Designing a nanobody against Breoghania CheX

The surface that the nanobody covered on the chemotaxis protein CheX consisted of a strand near the amino terminus, one face of a neighbouring helix, and adjoining loops. Every structure described here was computed, and every effect on binding was a prediction rather than a measurement.

The target sequence, possibly one domain of the protein: MLIINLPEHLDIEAASDLKATLTAEDGGDRAVCVNAQQVSRVGTACIQVLLSAGRSLSTEGRTFTINAPSPAFLAACADLGLVEELQRWSTD

The starting nanobody: EVQLVESGGGLVEAGGSLRLSCVASGLIFSEKDMAWFRQVPGQEREFVSHIRSNGGSTYYADSVKGRFTISRDNAKNAMYLQMNELKPDDTAVYYCAALRINVNDPEREKFYKFWGQGTQVTVSS

In silico complex, binder last:
């Protein structure tokens, strides 16, 4: 299982880094778990990268989860109308 | 701008010791998992050691386990590699590297975004 630990600030640069990390995992067969407990500030670009990854991994039959989302992460998802998508990939 | 600067390399006889330093600037060092890699000309970079951002977990390649110790001082934005019982096979350019995003897979070169210029370590027989 690949575990990705999101940084505190999910800005444009973090979105690029996250996309590159997920792309380096392309063609693998590992489940992907994203830990979001440290997140305090969320940009839309990172959320879009996570949604794209979740869709791609689901198409490949690979597990994608977002674990321990912080209050800031949850609020950002709610503001974007993405609570159902978040619940689909949540372990809780 | 992110910069990683290695120092402490040099020429040493087999069985000797060296201590490498890496000083970072332009990033939040306390949030970044860090690693040492090494490279012999004409070969791919080889993973040496990894240390988590909090200093609590360390990981070593089998070829250096028991001889090398990685450490960090987040107050100084610095990471160190203490190399003991050096062998000619340890001869390489040593690179300090910082992860793109912290992951549990520390050995894969392509997960690292920032790299230093390297410091040469030469171990004579």
């Amino acid at each position: 299982m690949l575990i990705i630990n999101l940084p505190e600030h999910l800005d444009i640069e973090a979105a690029s880094d996250l996309k590159a990390t997920l792309t380096a995992e392309d063609g693998g067969d590992r489940a992907v778990c994203v830990n979001a407990q440290q997140v305090s500030r969320v940009g839309t670009a990172c959320i879009q990268v996570l949604l794209s990854a979740g869709r791609s991994l689901s198409t490949e039959g690979r597990t994608f989860t977002i674990n321990a989302p912080s209050p800031a992460f949850l609020a950002a998802c709610a503001d974007l109308g993405l609570v159902e998508e978040l619940q689909r990939w949540s372990t809780d | 701008e992110v910069q990683l600067v290695e120092s402490g390399g040099g020429l040493v006889e087999a069985g000797g010791s060296l201590r490498l330093s890496c000083v970072a600037s332009g990033l939040i060092f306390s949030e970044k998992d860090m690693a040492w890699f090494r490279q012999v000309p004409g070969q791919e970079r080889e993973f040496v050691s990894h240390i988590r951002s909090n200093g609590g977990s360390t990981y070593y390649a089998d070829s250096v386990k028991g001889r090398f110790t990685i450490s960090r001082d987040n107050a100084k934005n610095a990471m160190y590699l203490q190399m003991n019982e050096l062998k000619p096979d340890d001869t390489a350019v040593y690179y300090c590297a910082a992860l793109r995003i912290n992951v549990n897979d520390p050995e894969r070169e392509k997960f690292y975004k920032f790299w230093g210029q390297g410091t040469q370590v030469t171990v004579s027989s």

Residues were numbered sequentially along each chain, not by an antibody scheme. At the start, the binder's CDR3 loop carried the interface, running along the target strand from Leu2 to Asn5 and across the helix from Asp17 to Glu25. Each candidate was made from the best design so far, the incumbent, and compared with it. All swaps were in the binder, and in CDR3 unless noted.

1. N104H sharply reduced predicted binding. The binder's Asn104 had hydrogen-bonded to the backbone of target Met1 and Ile3 and packed against Leu2 and Ile3. Histidine kept the backbone-to-backbone bond and packing with Ile3 but lost the rest, and the salt bridge from binder Asp105 to target Arg30 also disappeared. The ring probably could not reproduce the small amide's bonding geometry.

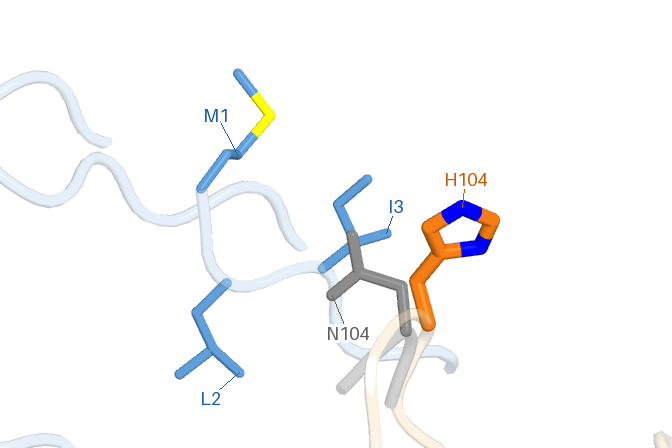
The N104H swap beside target Met1, Leu2 and Ile3, with the old side chain gray, the new one orange and target residues blue. Here and below, any dashes link polar atoms that lie close in one sampled model; some don't hold up in repeat predictions, and the text doesn't count them.

2. With I101K and K110L together, predicted binding was greatly reduced. Binder Ile101 had nestled among target Pro7, Asp17, Leu18 and Thr21, while binder Lys110 had rested on Ala24 and bonded to its backbone. No reliable bound arrangement emerged. A charge in a largely nonpolar pocket and the loss of a hydrogen-bond donor were both plausible causes.

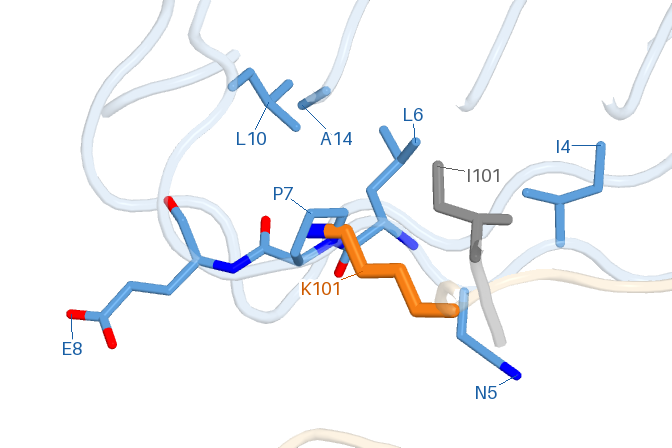
I101K, laid onto the earlier design's pose, near target Ile4, Pro7 and Ala14.

3. N104Y also left predicted binding much reduced. The model could not place this candidate with confidence, so its contacts were unknown. Tyrosine was presumably ill suited to replace an amide fitted closely against the backbone of target Met1 and Ile3.

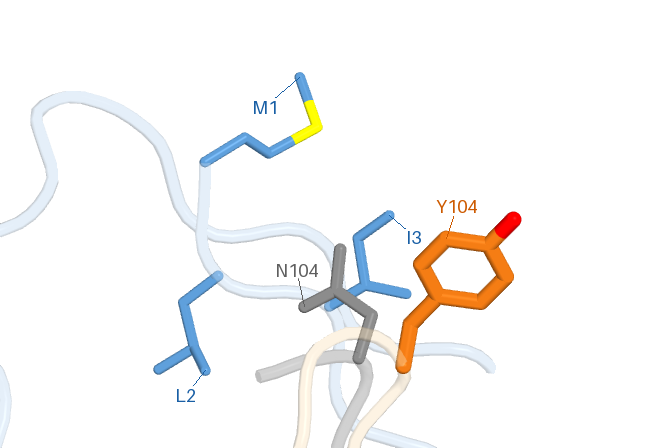
N104Y with target Met1, Leu2 and Ile3.

4. F111I reduced predicted binding. The binder's Phe111 had bridged strand and helix, touching target Leu2, Thr21 and Ala24. Isoleucine only grazed Ala24, and binder Arg100 and Lys110 lost some helix packing too. The shorter, beta-branched side chain apparently filled this space poorly.

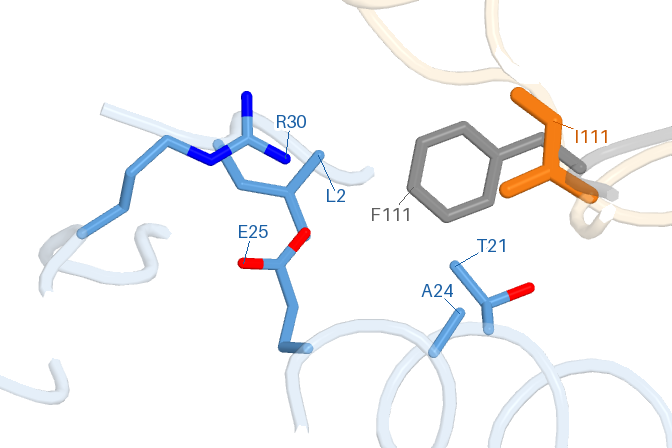
F111I among target Leu2, Thr21, Ala24, Glu25 and Arg30.

5. Predicted binding was reduced by the pair V103D and F111Y. Binder Val103 had packed on target Leu2 and Ile4, whereas aspartate reached only Leu2. Tyr111 kept Thr21 and Ala24 and hydrogen-bonded to target Glu25 and Arg30, but let go of Leu2. The new polar bonds seemed not to repay the lost nonpolar contact, though neither swap was tested alone.

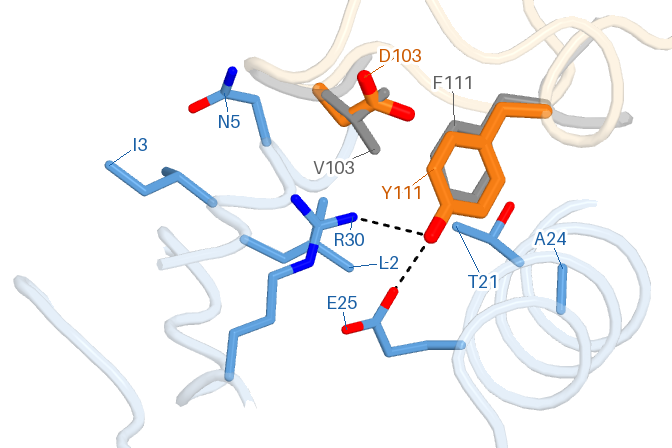
F111Y and V103D with target Leu2, Thr21, Ala24, Glu25 and Arg30.

6. F114Y left predicted binding essentially unchanged. Binder Phe114 had made no consistent contact with the target, and tyrosine merely brushed target Glu13. A hydroxyl at the rim seemed to matter little, and the starting design remained the incumbent.

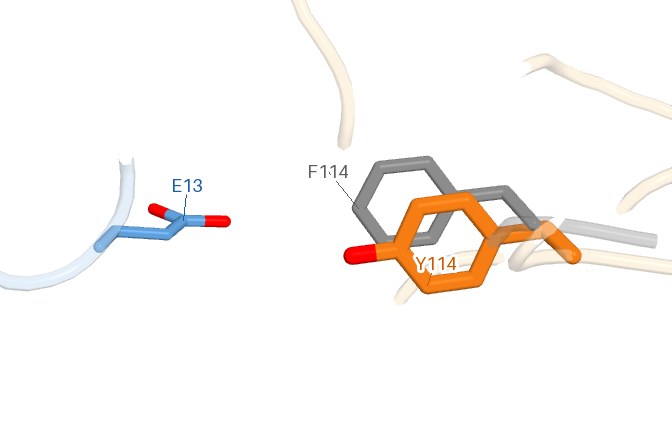
F114Y near target Glu13.

7. K32R, in CDR1, improved predicted binding. The binder's Lys32 had had no lasting contact with the target, while arginine came lightly against target Asp17. Its broad, positively charged tip may have suited that acidic spot, although so faint a contact explained the gain only in part. This candidate became the incumbent.

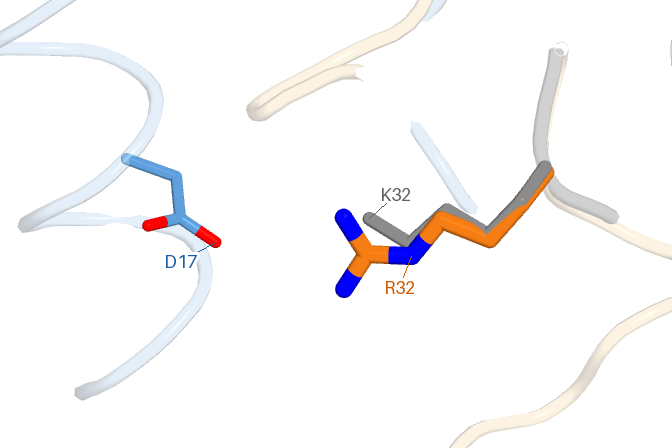
K32R near target Asp17.

8. After D105E, predicted binding was about the same. Like aspartate, the binder's glutamate formed a salt bridge with target Arg30, and it added packing on Leu2. Meanwhile binder Arg108 lost its links to target Ala24 and Glu25. Either acid apparently served here, and the swap was not kept.

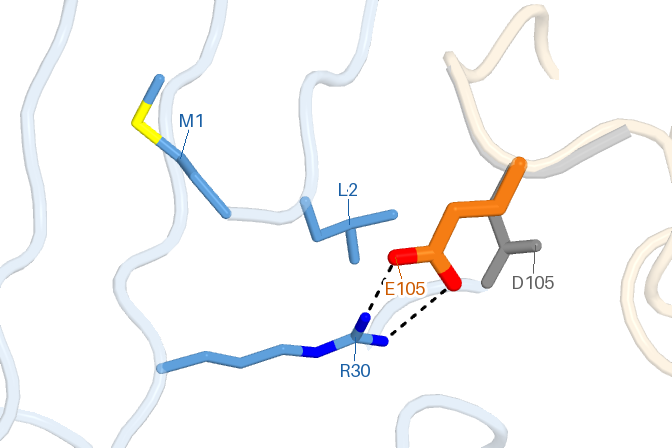
D105E with target Met1, Leu2 and Arg30.

9. Combining N102D with N104F greatly reduced predicted binding. Binder Asn102 had paired backbone to backbone with target Asn5, and Asn104 had held the start of the same strand. No trustworthy complex was obtained. Another ring at 104 fitted the earlier losses, but the aspartate's share could not be separated.

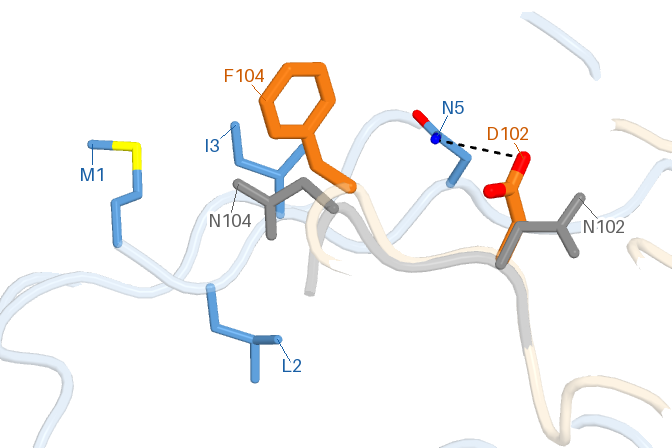
N104F and N102D along target Met1, Leu2, Ile3 and Asn5.

10. N102S with F111L left predicted binding roughly unchanged. Binder Ser102 kept the backbone pairing with target Asn5 and added a hydrogen bond to that residue. Leu111 held Thr21 but gave up Leu2 and Ala24, while binder Arg32 gained a salt bridge to target Glu13. Gains and losses may have cancelled, or leucine may simply have been tolerated. Neither swap was carried forward from this candidate.

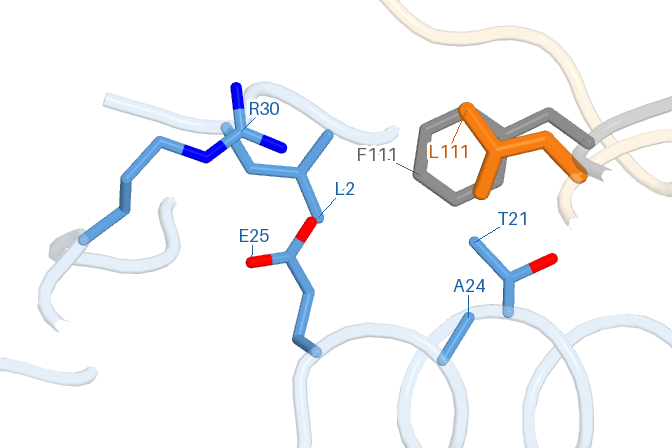
F111L among target Leu2, Thr21, Ala24, Glu25 and Arg30.

11. A large reduction in predicted binding followed R100H and N104R. Binder His100 packed on target Asp17 and Ala20, as arginine had. Arg104, however, lost asparagine's side-chain bonds to the target backbone and its contact with Leu2, and the binder's salt bridge to Arg30 vanished. The resemblance to N104H pointed toward position 104, without clearing the histidine at 100.

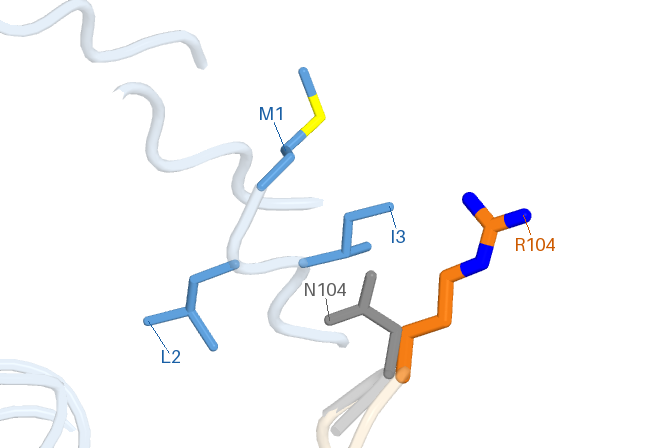
N104R beside target Met1, Leu2 and Ile3.

12. R100Y improved predicted binding. Binder Arg100 had lain against target Asp17 and Ala20 without a salt bridge, and tyrosine covered the same residues. A flat ring may have suited this helix face better than a flexible charged chain. The contacts did not settle the matter, since binder Ile101 gained Asp17 but lost Ile4, Pro7 and Thr21. The new incumbent carried K32R and R100Y.

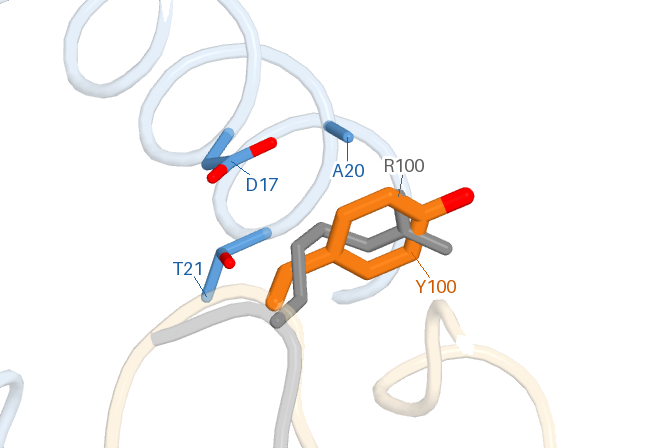
R100Y over target Asp17, Ala20 and Thr21.

13. Predicted binding was severely reduced with V103P and F111R. The binder's valine and phenylalanine had jointly covered target Leu2, with valine also on Ile4 and phenylalanine on the helix. The candidate had no dependable placement. Proline could have distorted the stretch paired with the strand, and arginine put a charge on a largely nonpolar patch; either might have sufficed.

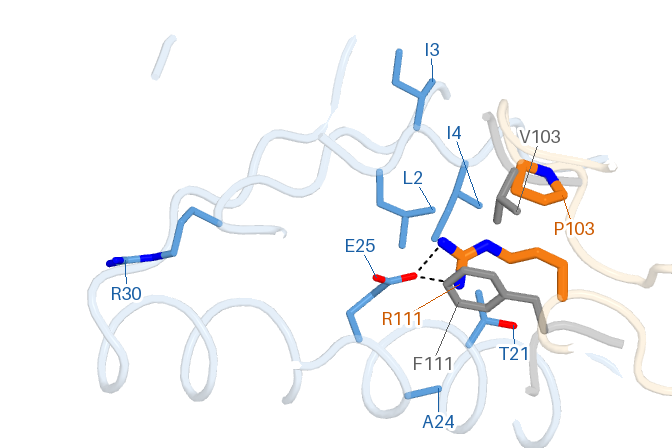
F111R and V103P with target Leu2, Ile4, Thr21 and Ala24.

14. N102V strongly reduced predicted binding. The binder's valine retained the backbone bond to target Asn5 and even packed against it, while neighbouring Val103 lost target Ile4. These modest changes did not account for so large a drop. Possibly a branched, nonpolar side chain sat badly where asparagine and serine had been accommodated.

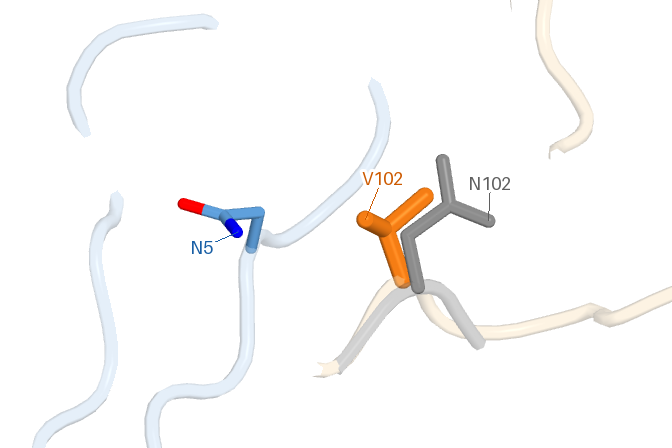
N102V beside target Asn5.

15. I101D together with R108L left predicted binding far lower. In the incumbent, binder Ile101 had touched target Asp17 and Leu18, and binder Arg108 had formed a salt bridge with Glu25 while lying near the like-charged Arg30. The modelled complex was too uncertain to read. An acid beside Asp17 and Leu18 was a likely liability, but the leucine also removed a charge partner for Glu25.

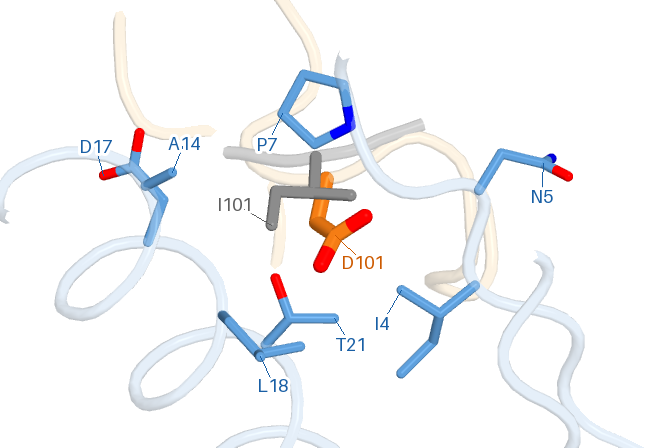
I101D, laid onto the earlier design's pose, among target Ile4, Pro7, Asp17, Leu18 and Thr21.

16. With Y100F and N104A, predicted binding was heavily reduced. Binder Phe100 preserved the packing on target Asp17 and Ala20. Ala104 kept its backbone pairing and packing with Ile3 but had no amide to offer the target backbone, and the binder's salt bridge to Arg30 was again lost. If position 104 was responsible, bulk could not be the whole explanation there; the missing amide fitted every variant.

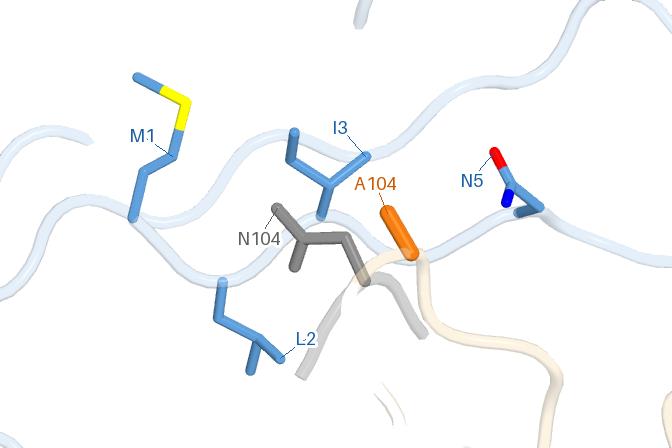
N104A with target Met1, Leu2, Ile3 and Asn5.

17. N102S with P106I improved predicted binding. Binder Ser102 added a hydrogen bond and packing to the existing backbone pairing with target Asn5. Neither proline nor isoleucine at 106 touched the target consistently, so any effect there was probably through loop shape. Binder Arg32 gained a salt bridge with target Asp17 and Ile101 regained Ile4 and Pro7, while Arg108 lost Glu25. Neither swap could be credited alone, and both were kept.

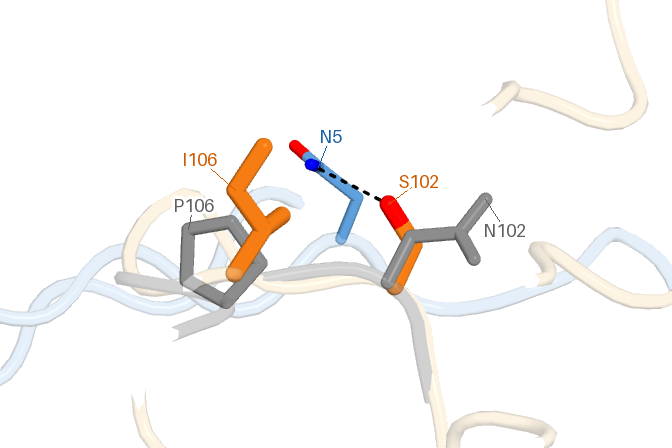
N102S and P106I, shown with target Asn5.

The best design overall carried K32R, R100Y, N102S and P106I. Its predicted binding was greatly improved over the start, and its interface was modelled with confidence.

Its sequence: EVQLVESGGGLVEAGGSLRLSCVASGLIFSERDMAWFRQVPGQEREFVSHIRSNGGSTYYADSVKGRFTISRDNAKNAMYLQMNELKPDDTAVYYCAALYISVNDIEREKFYKFWGQGTQVTVSS

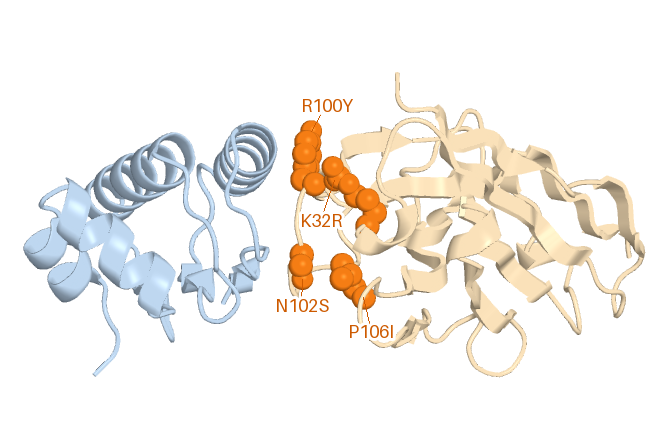
The whole final complex, with the target pale blue, the binder pale orange and side chains that differ from the start as orange spheres.

The predictions favored a CDR3 paired with the target's first strand. Asparagine at binder position 104, bonding to the backbone of target Met1 and Ile3, looked especially important, since every candidate replacing it fared far worse. Position 102 suited a small polar residue facing target Asn5, with serine in the best design.

Between strand and helix, the predictions favored nonpolar side chains: binder Ile101 against target Ile4, Pro7, Leu18 and Thr21, Val103 against Leu2 and Ile4, and Phe111 across Leu2, Thr21 and Ala24. On the helix, binder Tyr100 covered Asp17 and Ala20, and Lys110 held Ala24. Around the rim, complementary charges suited the target, with binder Arg32 and Lys113 toward Asp17 and an acid at 105 toward Arg30.

The predictions argued against replacing Asn104, against valine at 102 and against isoleucine at 111. Charges at 101, 103 or 111 and proline at 103 also looked worth avoiding, although these were seen only alongside other swaps.